Engineer: An arginine, with its long stem and charged tip, sits on a helical face of our target, bacteriohemerythrin, where a 71-residue minibinder is modelled.

The target sequence: MTYFEWSDKYDLHVDSMNNEHKILISLMNRLHRQNGEGASRAELASTLDELADFTVKHFSDEERYMESIEYPGLHTHKIIHKDLVSTLLDHKAAFDSGGELTDEFFQFLKLWLSAHIRGIDMKYARHANGVSA

The starting binder: QEETEEQEMFLFWLLLKAVWRYLKNNPGRRDEREVRAVIRGIFENYGGFDDDVFDDAMDEVIDIFYEVLRQ

Predicted starting complex, target first:
Amino acid sequence: MTYFEWSDKYDLHVDSMNNEHKILISLMNRLHRQNGEGASRAELASTLDELADFTVKHFSDEERYMESIEYPGLHTHKIIHKDLVSTLLDHKAAFDSGGELTDEFFQFLKLWLSAHIRGIDMKYARHANGVSA
Amino acid sequence: QEETEEQEMFLFWLLLKAVWRYLKNNPGRRDEREVRAVIRGIFENYGGFDDDVFDDAMDEVIDIFYEVLRQ
Repeated sequence: MTYFEWSDKYDLHVDSMNNEHKILISLMNRLHRQNGEGASRAELASTLDELADFTVKHFSDEERYMESIEYPGLHTHKIIHKDLVSTLLDHKAAFDSGGELTDEFFQFLKLWLSAHIRGIDMKYARHANGVSA
Repeated sequence: QEETEEQEMFLFWLLLKAVWRYLKNNPGRRDEREVRAVIRGIFENYGGFDDDVFDDAMDEVIDIFYEVLRQ
């Protein structure tokens, strides 16, 4: 199977954000597959660059969405986004300096996306859909 | 009310990172009950969180970890 599978537990009922999450999942799966198949460092770097760039774009889009619905937790959500970006960029810098993409790195990717969607993003989704927390 | 939700979100994130760090530093020690006990011990010294709030956040973190990493 794929490394990270979309399922109903990730459905925010917010189509734009669901679609961006599916793009993140696709990039993670591509990177994991390429690494397992022994792809060149250049190919891995290119996919990792795409993932990092899209993560930043996605968080920006998500923050704009949260602002548009007047989500009261926006400030704390932004802090969490900054923490995630910082951690991802640390891994990218280690790879760019000659390191490998480790099992720990892929576990980090899978965990943060799952936890971010299910534990953090669901809160703004409940606000958007009018469901009390 | 908004402060409560932000506190819960931040606690969830702190617990997620604490569990991640513990499991990374203690390979092979993945007994769920042990993890819960160790992390609660850490947060009791620095807490201001209601026990129910802590337990709910911890339940969610543990569920995610063991679902994601067991696969």

Analyst: That is target R118, which meets the binder's third helix, while the first helix runs past target T76, I80 and L111. Every structure here is computed, so each binding effect is a prediction rather than a measurement.

Engineer: In the model, does E6Q+F10Y tighten or loosen the complex?

Analyst: Neither, so the start remains the running best. In the first helix, Q6 keeps the glutamate's hydrogen bond to target T76 and adds one to the target's P72 backbone. Y10 rests on T76 as phenylalanine does.

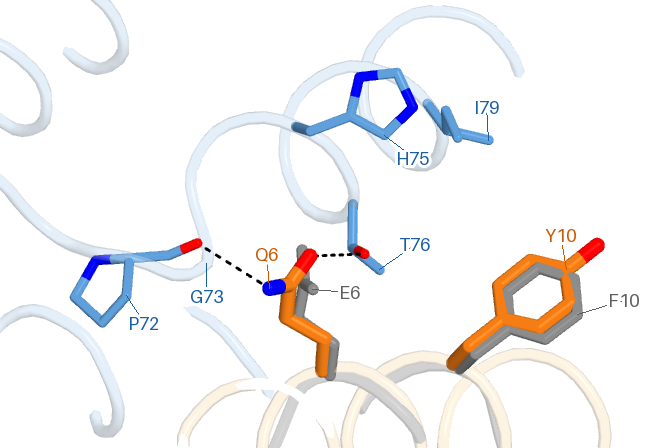
E6Q+F10Y near target P72, G73 and T76, with old side chains gray, new ones orange and target residues blue. Throughout, dashed lines are the polar contacts of just the one model drawn; the text goes by what most predictions agree on, which may be fewer bonds.

Engineer: What consequence does K24S+F65L have for predicted binding?

Analyst: Essentially none. Short S24 gives up the first helix's salt bridge to target E104, while in the third helix leucine takes over phenylalanine's contact with target L111.

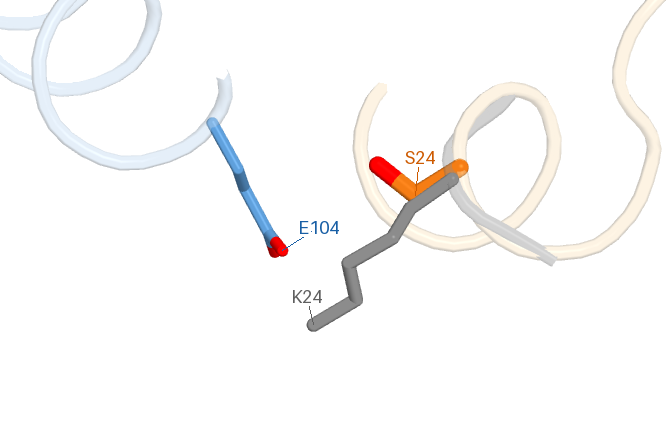
K24S beside target E104.

Engineer: Does F65L alone make the modelled binder less effective?

Analyst: No, it is about equally effective. Leucine still meets target L111, so that contact apparently needs no aromatic ring.

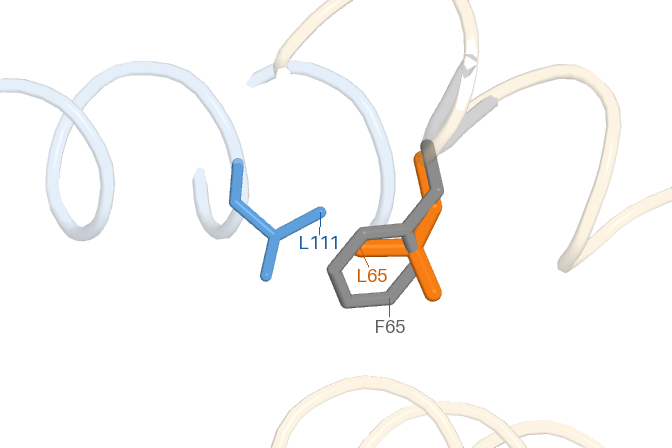
F65L beside target L111.

Engineer: Does E2Q+I64Y tighten or loosen the computed complex?

Analyst: It loosens it. Q2 still touches target P72. Y64, in the third helix, retains isoleucine's contacts with target A115 and R118 and adds hydrogen bonds to the target backbone at R118 and G119. Binder E67 stops packing against target K9. Tyrosine may be too bulky here, but the substitutions are not separated.

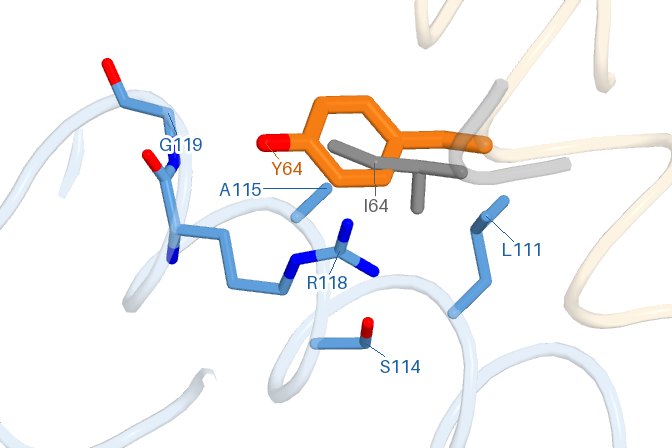
I64Y near target A115, R118 and G119.

Engineer: What does L16R do to predicted binding?

Analyst: It leaves it about the same. Arginine touches target A115 from the first helix as leucine does, plausibly through its nonpolar stem. Binder L69 gains target L111, while binder K24 loses its salt bridge.

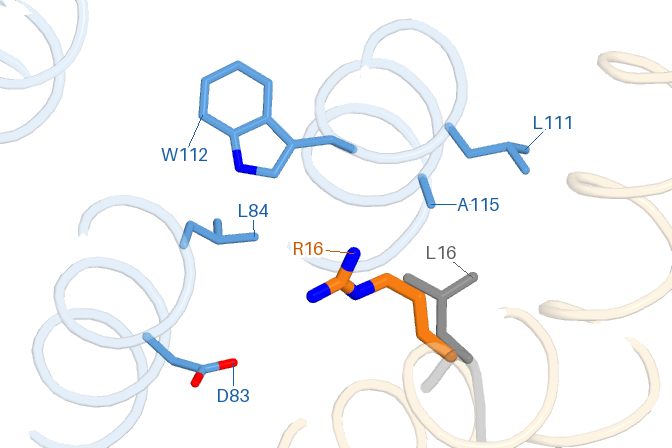
L16R near target L111 and A115.

Engineer: Is I64H+F65G expected to make the binder less effective?

Analyst: Yes. H64 hydrogen-bonds to target R118 but leaves A115, and G65 hardly reaches target L111. Binder E67 also loses its salt bridge to target K9. Reduced nonpolar cover could be responsible, as could glycine's poor fit in a helix.

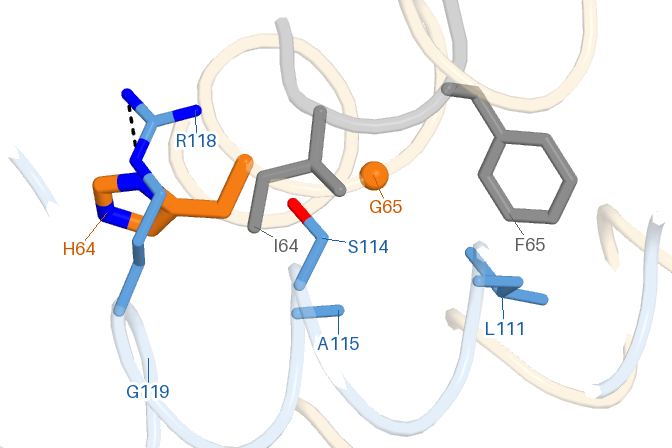
I64H+F65G near target L111, A115 and R118.

Engineer: Does W13V+E60L tighten or loosen the modelled complex?

Analyst: It tightens it, and this mutant becomes the running best. In the first helix, V13 keeps target I80 but gives up tryptophan's contact with L84 and hydrogen bond to D83. In the third, L60 lies against target R118, which glutamate only grazes, perhaps because leucine suits the arginine's stem. Binder E8 gains a salt bridge to target K123, binder E67 a hydrogen bond to target Y10, and binder Q71 a contact with target K110. Neither substitution can be credited alone.

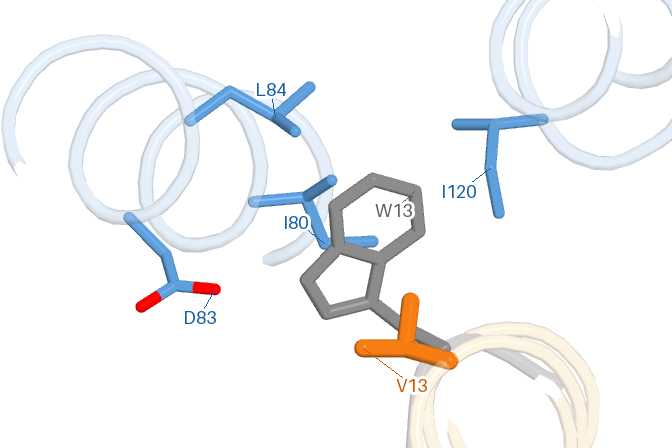
W13V near target I80, D83 and L84.

Engineer: On that background, what is the predicted consequence of Q71H?

Analyst: Binding is about unchanged. The binder's last residue lets go of target K110 while binder L69 picks up target Q107, so the terminal contact looks dispensable.

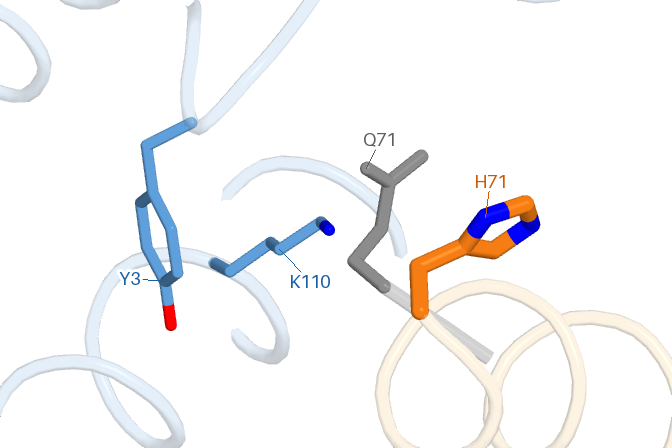
Q71H near target Y3 and K110.

Engineer: Does F10L make the binder less effective in the model?

Analyst: No, it does about as well. Leucine keeps target T76 and drops the ring's contact with target I79, which apparently matters little.

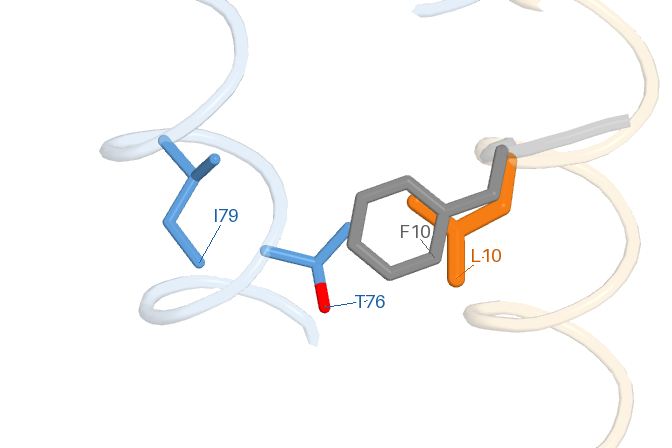
F10L beside target T76 and I79.

Engineer: Does F65L tighten or loosen the modelled complex of this running best?

Analyst: Neither. Leucine again stands in for phenylalanine against target L111. Binder V68 gains target Q107, while the binder's contacts with target Y10 and K110 lapse.

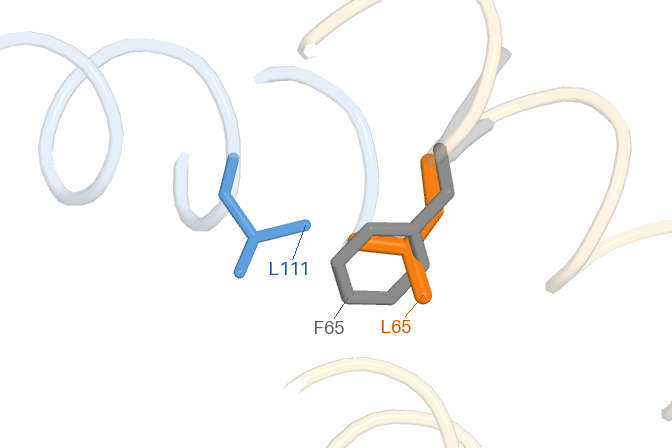
F65L next to target L111.

Engineer: What consequence does F65V have for computed binding?

Analyst: It becomes stronger, and F65V joins the running best. Yet valine only brushes target L111, where phenylalanine sits against it. Binder V68 gains target Q107 and binder E67 loses its bond to target Y10, but both also happen with leucine, so the contacts do not explain the gain. A smaller side chain may let the helix settle better.

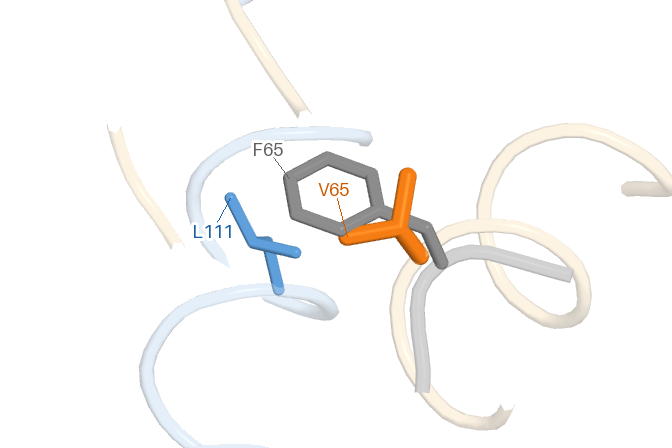
F65V beside target L111.

Engineer: Is M9Q+L14V predicted to make the binder less effective?

Analyst: No, it is comparable. In the first helix, Q9 loses methionine's contact with target I80, keeps T76, I120 and K123, and hydrogen-bonds to the target's G73 backbone. The polar gain may offset the nonpolar loss. Neither residue at binder position 14 steadily touches the target.

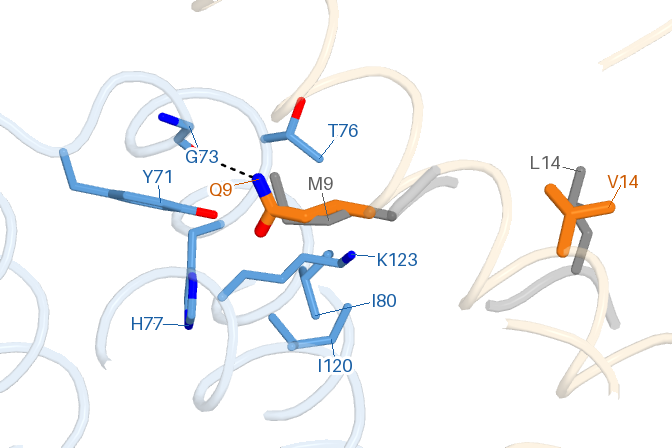
M9Q+L14V, with target G73, T76, I80, I120 and K123.

Engineer: Does L60W+Q71F tighten or loosen the predicted complex?

Analyst: It loosens it. W60 trades leucine's packing on target R118 for a hydrogen bond to its backbone, and binder D63 loses its salt bridge to that arginine. F71 leaves target K110. Histidine loses that contact harmlessly, so suspicion falls on tryptophan's bulk, though it is not isolated.

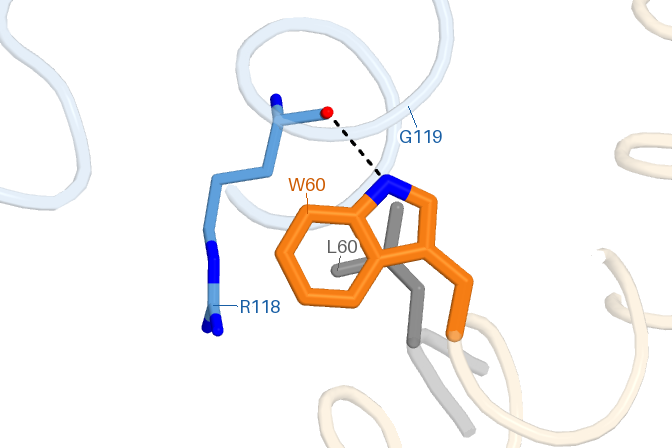
L60W beside target R118 and G119.

Engineer: What follows from E3N+M9Q for predicted binding?

Analyst: No real change. Binder position 3 has no lasting target contact either way. Q9 again exchanges target I80 for a hydrogen bond to the G73 backbone, this time adding one to target H77.

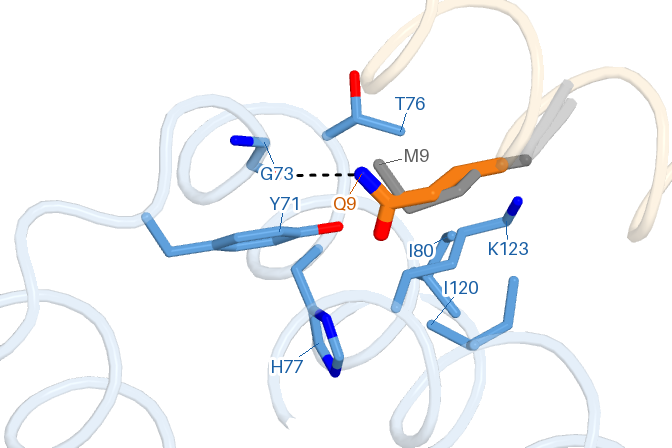
M9Q near target G73, H77 and I80.

Engineer: Does K17R+K24L leave the modelled binder less effective?

Analyst: No, it is about as effective. In the first helix, R17 preserves lysine's salt bridge to target D83. Uncharged L24 forfeits the one to target E104, which again looks optional.

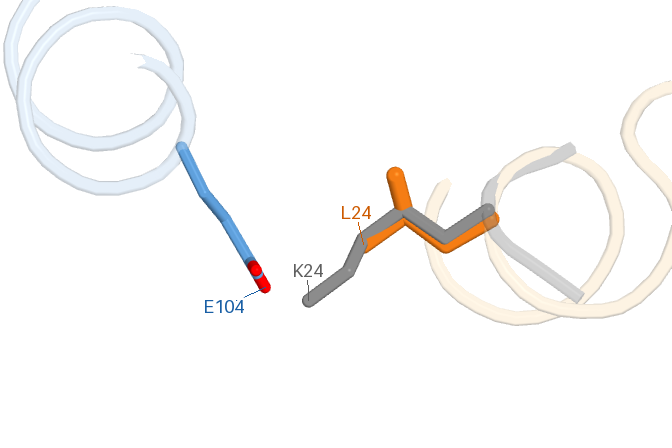
K24L beside target E104.

Engineer: In the model, does E2R+L60I tighten or loosen the complex?

Analyst: Neither. R2 leaves target P72, while I60 covers target R118 as leucine does. Salt bridges shuffle: binder D63 gains target K9, binder K17 loses target D83, and binder E67 loses target R118.

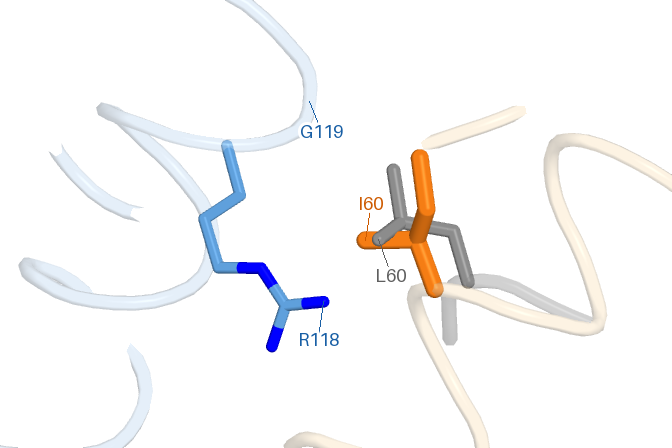
L60I beside target R118 and G119.

Engineer: Which design comes out best overall?

Analyst: The one carrying W13V+E60L+F65V, which is predicted to bind far better than the start, with a confidently modelled interface.

Its sequence: QEETEEQEMFLFVLLLKAVWRYLKNNPGRRDEREVRAVIRGIFENYGGFDDDVFDDAMDLVIDIVYEVLRQ

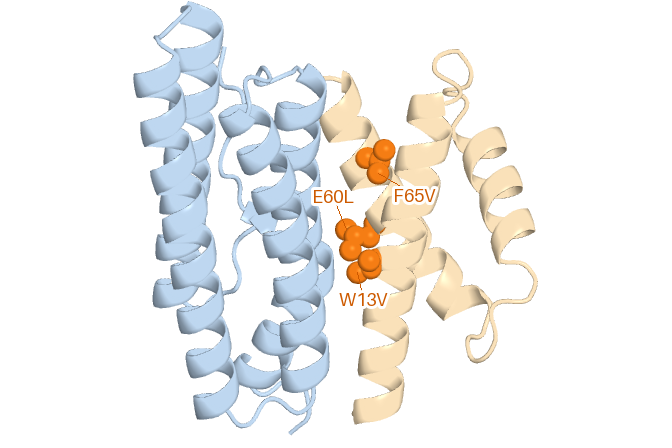
The final complex, with the target pale blue, the binder pale orange and the side chains of W13V+E60L+F65V as orange spheres.

Engineer: So what does this target want from a binder?

Analyst: The predictions favor two helices with a largely nonpolar centre. From the first, binder M9, F12, V13, L16 and W20 cover target I80, I120, A115 and L111, though glutamine is tolerated at 9 and arginine at 16. From the third, binder I64 and V68 meet target A115 and L111. The substitutions carried forward are all aliphatic and modest in size: valine at 13 together with leucine at 60, where isoleucine also serves against target R118, and valine at 65.

Around that centre, binder E8, D63 and E67 pair with target K123, R118 and K9, and binder K17 and K24 with target D83 and E104, although the latter pairings seem expendable. The predictions argue against tryptophan at 60, tyrosine or histidine at 64, and glycine at 65, with the caveat that each appears only alongside another substitution. Near target R118, they favor compact nonpolar packing over rings that add hydrogen bonds.